An aspartate, flanked by hydrophobic side chains on a helix, marks this binding site on RelE, an addiction module toxin from an unclassified Candidatus Dependentiae bacterium. The binder is a 113-residue nanobody, numbered sequentially along its chain, as is the target. Every structure here is a model, and every effect on binding comes from computation rather than experiment.

Target sequence: MSERNSFQNYVITFKASARKELDNLEKFIAFKIDKKLQDLVAGLANVDLKKMQGYVSTYRMRCGDYRIIFEDHRTTITILVIKVGHRKDVYE

Starting nanobody: QVQLQESGGGLVQAGGSLRLSCAASGNIFSIQAYGWYRQAPGKEREFVAAISFLGITLYADSVKGRFTISRDNAKNTVYLQMNSLKPEDTAVYYCASVNPQYWGQGTQVTVSS

A model of the two together, with the target as the first chain:
Amino acid sequence: MSERNSFQNYVITFKASARKELDNLEKFIAFKIDKKLQDLVAGLANVDLKKMQGYVSTYRMRCGDYRIIFEDHRTTITILVIKVGHRKDVYE
Amino acid sequence: QVQLQESGGGLVQAGGSLRLSCAASGNIFSIQAYGWYRQAPGKEREFVAAISFLGITLYADSVKGRFTISRDNAKNTVYLQMNSLKPEDTAVYYCASVNPQYWGQGTQVTVSS
Repeated sequence: MSERNSFQNYVITFKASARKELDNLEKFIAFKIDKKLQDLVAGLANVDLKKMQGYVSTYRMRCGDYRIIFEDHRTTITILVIKVGHRKDVYE
Repeated sequence: QVQLQESGGGLVQAGGSLRLSCAASGNIFSIQAYGWYRQAPGKEREFVAAISFLGITLYADSVKGRFTISRDNAKNTVYLQMNSLKPEDTAVYYCASVNPQYWGQGTQVTVSS
């Protein structure tokens, strides 16, 4: 079992503010982030994840200089993206 | 295994429109994005447009404002609406998946002046 990604078959959802953040990024960057989110829910091992200390079921995914913060909602097999931004604008 | 089937190509006069379709079938759960590429005789295959799973679109500069990519996830189908067609748009158009990459067989678009 891969310890790097246990989100295979999860549904991706967005908090309204996070979807706006994604939509406001340059389109090439937003496209790359979408690809990385799909890699995550495909169960691929090449996704750079960290579980955030001090938070219940919250993870940070890296895509180049960008960070995607999401919650793992296990009961509904759903990730909820709560923040998208450049690493200088997002707490790590 | 994934199969991509293009349709909608044909002969059209300059200034006209065509809508290409690409139906995806097989093990499509791992496909993250789709794109359209084209190849004119004697030229390298070039990027035309792409659409991500969440609907984010990219276009080559030569087609911006004239072409629109869209997708219908319920039908597993990707579309390319081509308006204001020019003879320079004449090419074989290929549907492709992006990561993993699969290719359709292509559909001919011919724009007469």

The aspartate is the target's D34. At the start, the binder's CDR2 loop hydrogen-bonds to it and covers the nearby F14, L22, A30 and F31, while CDR1 reaches target F31, Q38 and D39. Each mutant is built on the running best and compared with it.

The first mutant is I56L, in CDR2, where isoleucine rests against target L22, A30 and F31. It is predicted to bind better and becomes the running best. Leucine keeps those partners and adds D34, and the pose shifts. Binder F53 reaches target V41, binder L54 reaches I12, and the backbone of binder I31 bonds to Q38, although other CDR1 contacts are lost. Moving the side-chain branch outward probably lets the loop settle further into the hydrophobic surface.

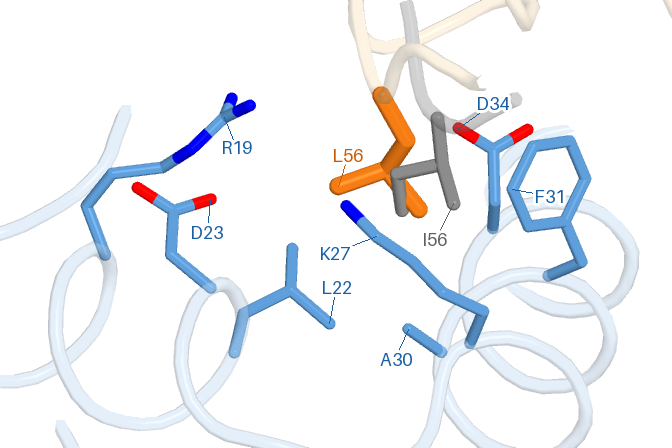
I56L near target L22, A30, F31 and D34, with the old side chain gray, the new one orange and target residues blue. Dashes in these pictures mark polar contacts in a single prediction; the text counts only contacts that most of the models share.

I31W alters the CDR1 residue whose backbone now bonds to target Q38. Computed binding goes down. Tryptophan finds no steady partner, and CDR2 loses its contacts with target I12, L37 and V41. The bulky ring may disturb how the loops sit without offering anything in return.

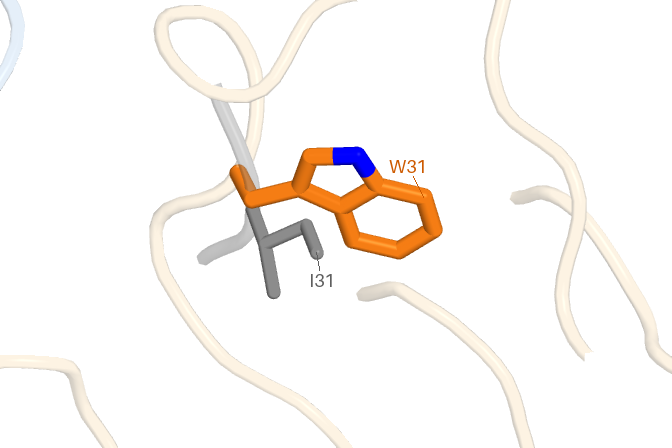
I31W, with no target residue close enough to draw.

In CDR2, S52 leans on target F31 and hydrogen-bonds to D34. The mutation S52G is predicted to diminish binding sharply, and the model cannot place the nanobody reliably. Losing the hydroxyl plausibly leaves the D34 carboxylate short of a partner.

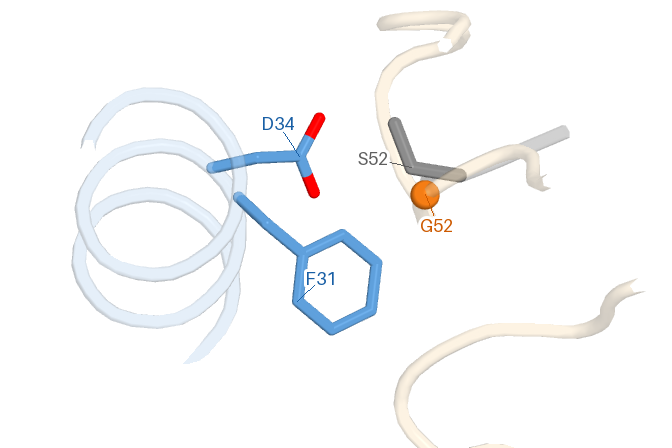
S52G beside target F31 and D34.

A33Q+S52G+L54V pairs the same glycine with changes to A33 in CDR1, which has no steady contact, and L54 in CDR2, which touches target I12, F14, D34 and L37. Computed binding goes up, and all three mutations enter the running best. Q33 hydrogen-bonds to target D34 and the backbone of F31, while G52 only grazes them. V54 touches F14 and L37 and keeps the backbone bonds to R19 and D34. Glutamine may take over the serine's job, which would explain why glycine is now tolerated, but neither Q33 nor V54 is tested alone.

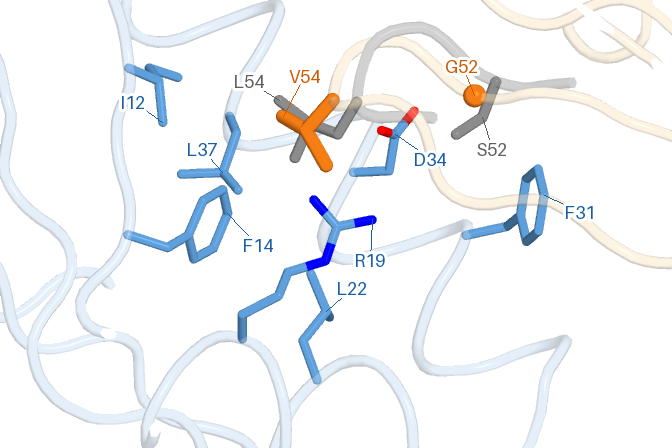
L54V and S52G among target I12, F14, R19, F31, D34 and L37.

F53L+G55A+L56G reworks the tip of CDR2. Binder F53 lies against target L37, Q38 and V41, G55 skims R19 and D34, and L56 covers L22, A30, F31 and D34. The mutant is predicted to bind far worse and has no dependable pose. Shrinking two hydrophobic side chains is a likely cause, though this result cannot divide the blame.

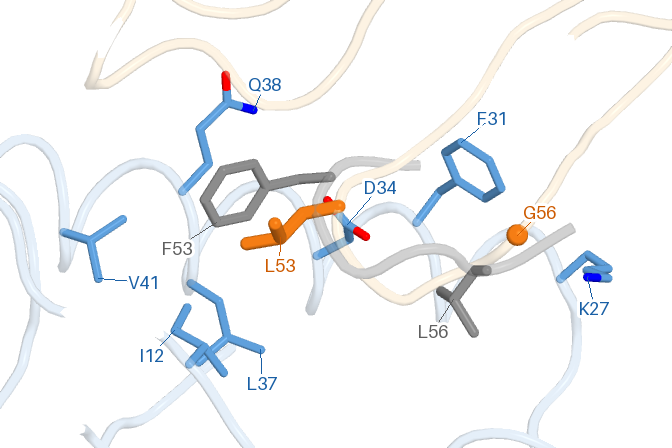
F53L and L56G with target F31, D34, L37, Q38 and V41.

A50Q+L56S+L58T changes three CDR2 residues that all touch target F31, with L58 also meeting K27. Computed binding falls steeply, and no convincing complex emerges. Polar replacements presumably make a poor cover for the target's aromatic ring, but their separate effects are unknown.

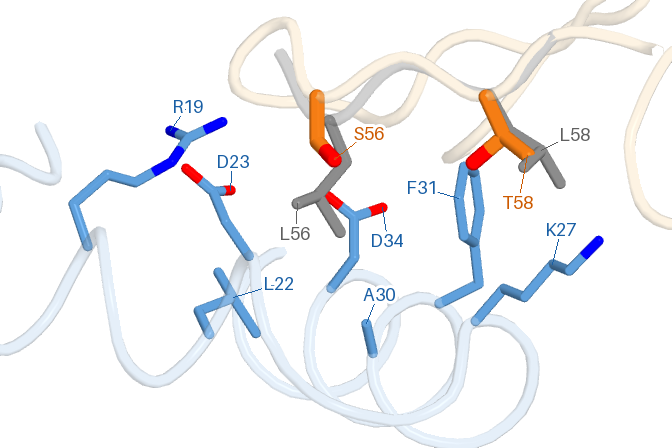
L56S and L58T, laid onto the earlier design's pose, near target L22, K27, A30 and F31.

L58Y puts an aromatic ring in place of the leucine that spans target K27 and F31. This is predicted to diminish binding. Tyrosine keeps only K27, and CDR1 rearranges: binder Q32 makes new contacts, but Q33 loses its bonds to target F31 and D34. The ring may fit less well than leucine and displace the polar contacts across the interface.

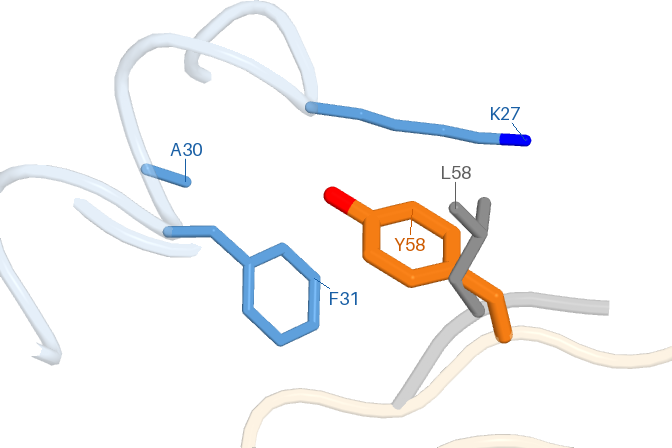
L58Y next to target K27, A30 and F31.

L56Y tries the same ring at the leucine lying over target L22, A30, F31 and D34. The prediction is for much worse binding, with the nanobody's position left uncertain. A space that suits leucine is probably too tight for a long, rigid side chain with a polar tip.

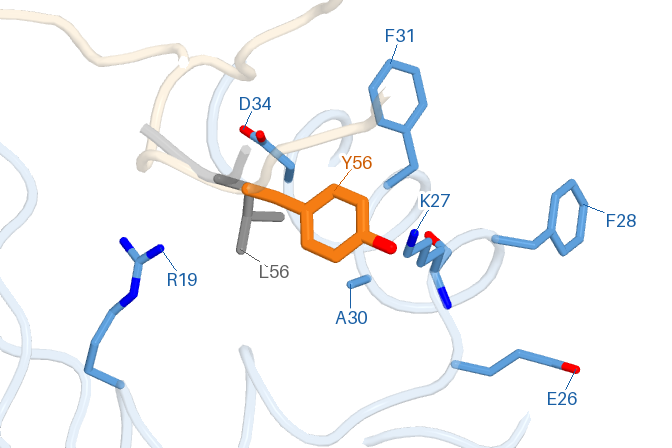
L56Y with target R19, K27, A30, F31 and D34.

F53L, this time alone, replaces the ring that meets target L37, Q38 and V41, at a position whose backbone bonds to D34. Computed binding drops heavily and the pose becomes unreliable. This mutation could therefore account for the earlier F53L+G55A+L56G result by itself. Being hydrophobic does not appear to be enough here.

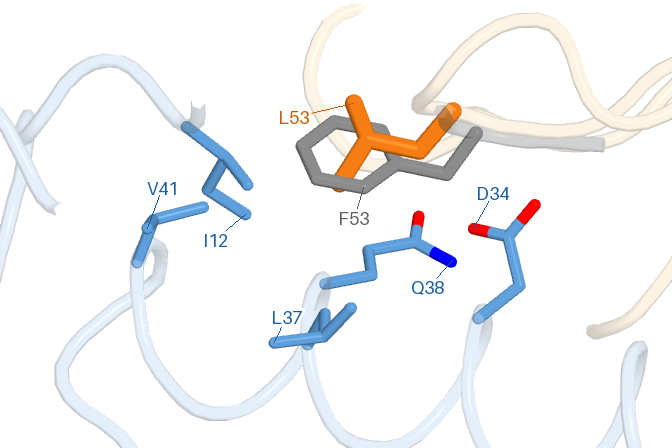
F53L facing target I12, D34, L37, Q38 and V41.

F53N offers the same patch a small amide, which could in principle pair with target Q38. It is predicted to bind far worse, and no trustworthy placement is found. Asparagine likely leaves the nonpolar L37 and V41 poorly covered.

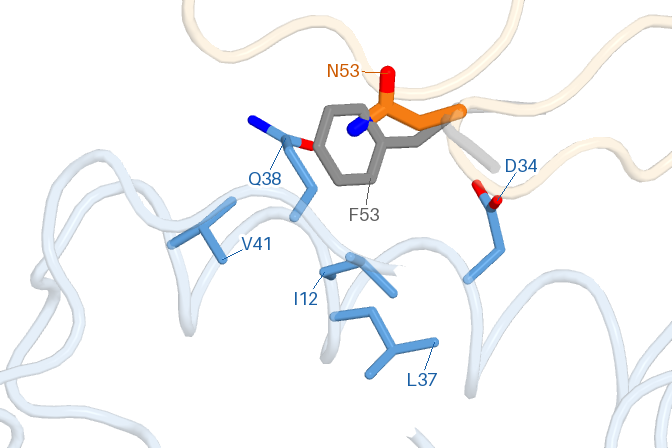
F53N, laid onto the earlier design's pose, near target L37, Q38 and V41.

F53A cuts the side chain over that patch back to a methyl group. Computed binding goes far down, again without a settled pose. Alanine is too small to make a clash likely, so the missing ring surface is the simplest explanation.

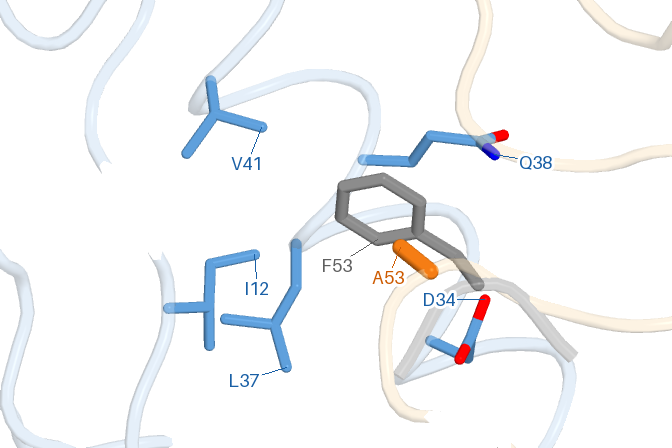
F53A opposite target I12, L37, Q38 and V41.

Next door, binder V54 touches target F14 and L37 while its backbone bonds to R19 and D34. V54Y is predicted to diminish binding greatly, and the model gives no firm arrangement of the pair. Both leucine and valine have fitted here, so tyrosine probably overfills the space and pushes the backbone away from its partners.

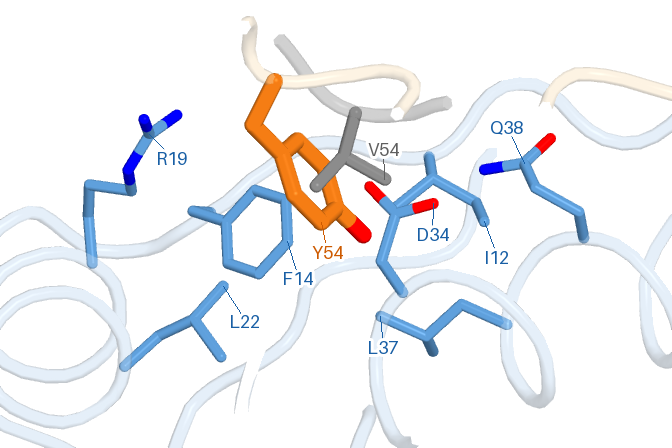
V54Y among target I12, F14, R19, D34 and L37.

I51H changes a CDR2 residue that only brushes target F31. The mutant is predicted to bind worse. Histidine is just as remote from the target, and binder V54 even gains a contact with I12, so the contacts do not explain the decline. This position usually faces a nanobody's core, where histidine may support the loop less well.

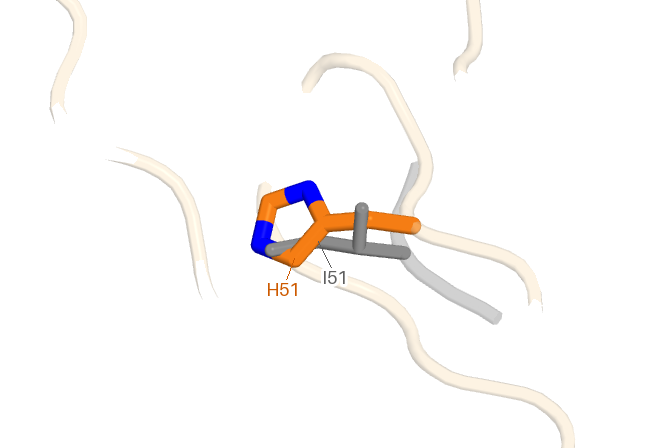
I51H, with no target residue within drawing distance.

F53H keeps a flat ring at the position facing target L37, Q38 and V41. Computed binding is much lower, and the pose is undetermined. Histidine is smaller and more polar than phenylalanine, which suggests that aromatic character alone does not satisfy this patch.

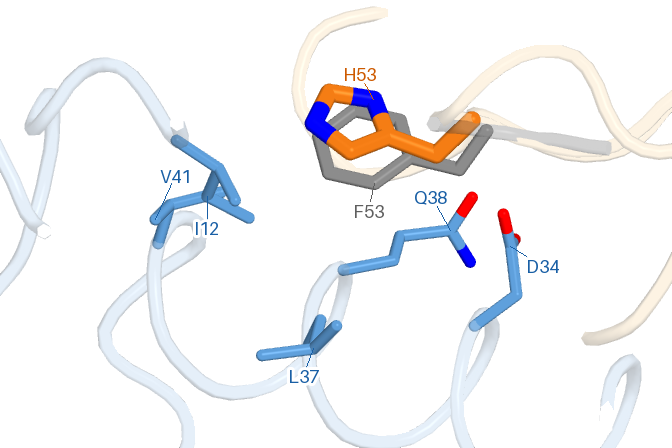
F53H alongside target D34, L37, Q38 and V41.

P100A lies in CDR3, where the proline has no steady contact with the target. It is predicted to boost binding greatly and joins the running best. Alanine makes no steady contact either, but new backbone hydrogen bonds run from binder Q32 to target Q38 and from binder T57 to target K27. The effect seems indirect: releasing proline's backbone constraint may let the other loops seat better.

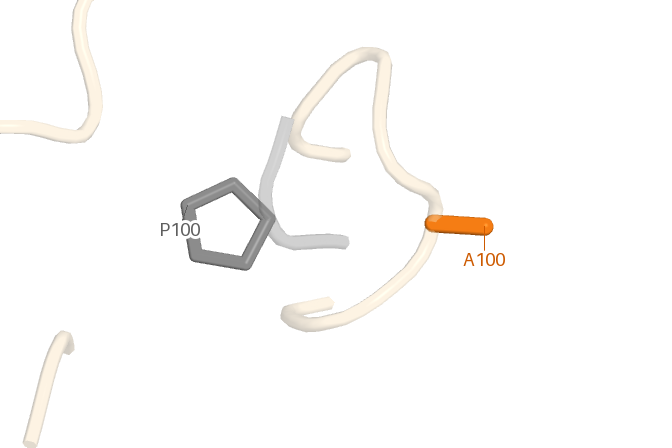
P100A, with the old binder laid onto the new pose and no target residue near enough to draw.

Q33S+V54L+L56I restores two starting residues and shortens the glutamine. Binder Q33 bonds to target F31 and D34 and touches K35, V54 meets I12 and F14, and L56 covers L22, A30, F31 and D34. Computed binding goes down. L54 adds contacts and I56 keeps the leucine's, but S33 bonds to target Q38 instead, and binder S30 and Q32 lose their hold on that residue. With glycine at 52, losing the glutamine's bond to D34 may matter, though the mutations are not separated.

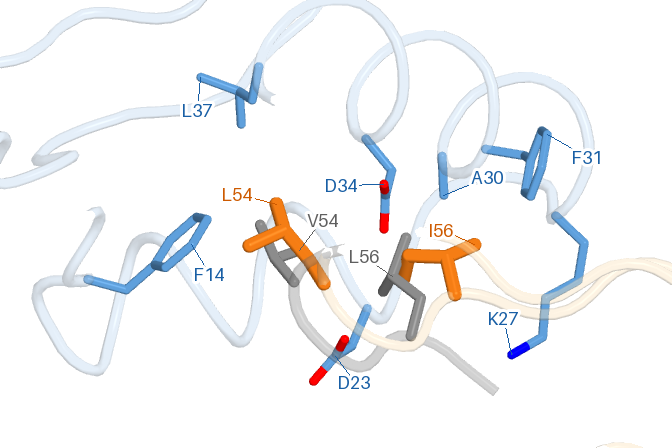
L56I and V54L with target F14, A30, F31, D34 and L37.

F53I brings a branched aliphatic side chain to target L37, Q38 and V41 in place of the ring. It is predicted to bind far worse. A pose survives, with the backbone bond to D34 and contacts with L37 and Q38, but V41 is no longer reached. Binder S30 and T57 also lose their backbone bonds to the target. Like the other replacements here, isoleucine seems unable to match phenylalanine's broad nonpolar surface.

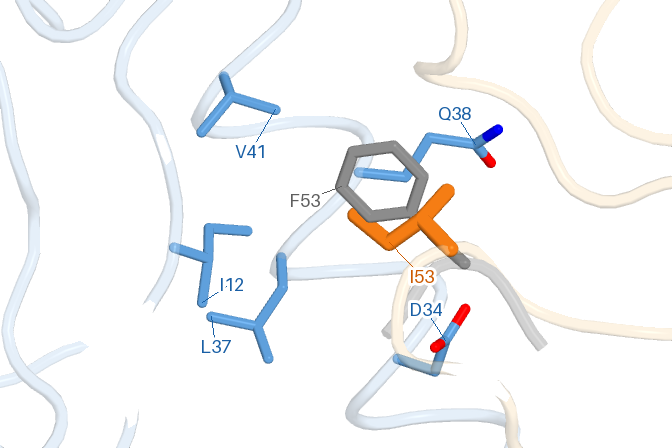
F53I near target D34, L37, Q38 and V41.

L58T shortens a leucine that, in the current pose, touches only target K27. This is predicted to diminish binding. Threonine touches both K27 and F31, yet binder S30 and Q32 lose their backbone bonds to target Q38. As with tyrosine, a change at this edge appears to unsettle CDR1, and the added local contact does not make up for it.

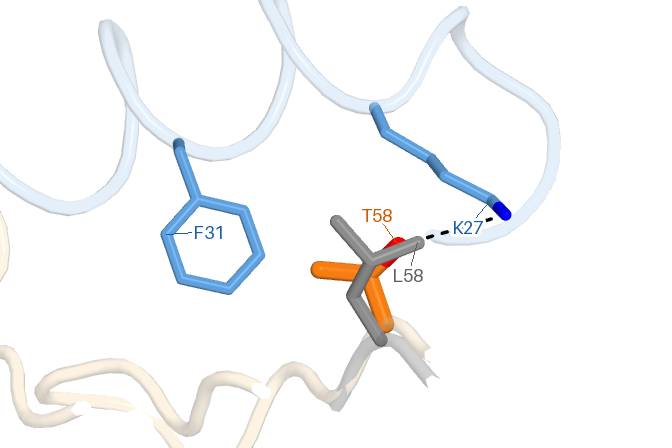
L58T beside target K27 and F31.

G55K adds a long, positive side chain where glycine skims target R19 and D34. Computed binding is essentially unchanged, and the running best stays as it is. Lysine makes the same faint contacts and forms no salt bridge with D34, so it probably points toward solvent.

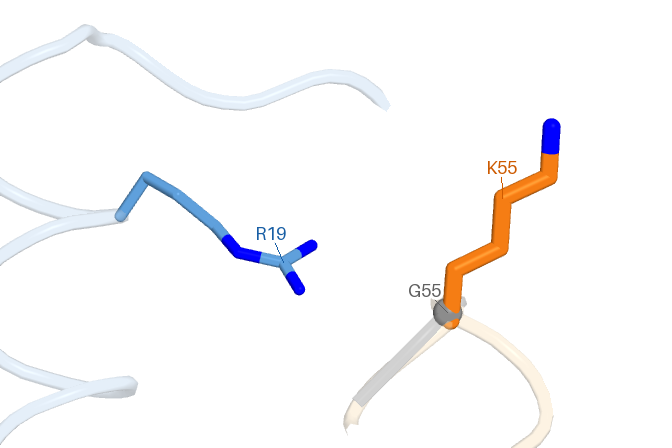
G55K with target R19.

The best design overall carries A33Q+S52G+L54V+I56L+P100A. It is predicted to bind far better than the starting nanobody, and its modelled interface is confident.

Final nanobody: QVQLQESGGGLVQAGGSLRLSCAASGNIFSIQQYGWYRQAPGKEREFVAAIGFVGLTLYADSVKGRFTISRDNAKNTVYLQMNSLKPEDTAVYYCASVNAQYWGQGTQVTVSS

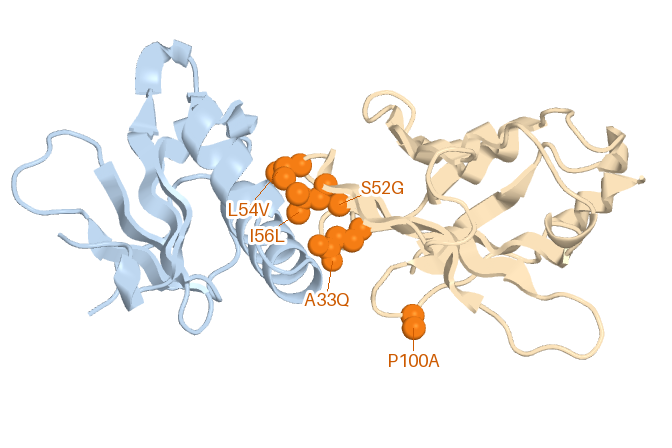
The final complex, with the target pale blue, the binder pale orange and side chains that differ from the start as orange spheres.

The predictions favor a binder that hydrogen-bonds to target D34 and covers the hydrophobic surface around it, chiefly through CDR2. Binder position 53 wants phenylalanine against target L37, Q38 and V41, and no substitute tried comes close. Position 54 suits a compact aliphatic residue such as valine by target I12 and F14, with its backbone bonded to R19 and D34. Leucine is preferred at 56, over target L22, A30 and F31, and at 58, beside K27.

The better models also give D34 a side-chain partner, either serine at binder position 52 or glutamine at 33, and the best keeps CDR1's backbone bonded to target Q38. Away from direct contact, alanine is favored over proline at 100, while 55 tolerates lysine. The changes to avoid are tyrosine at 54, 56 or 58, threonine at 58, tryptophan at 31, histidine at 51, and removing a hydrogen bond to target D34 without supplying another.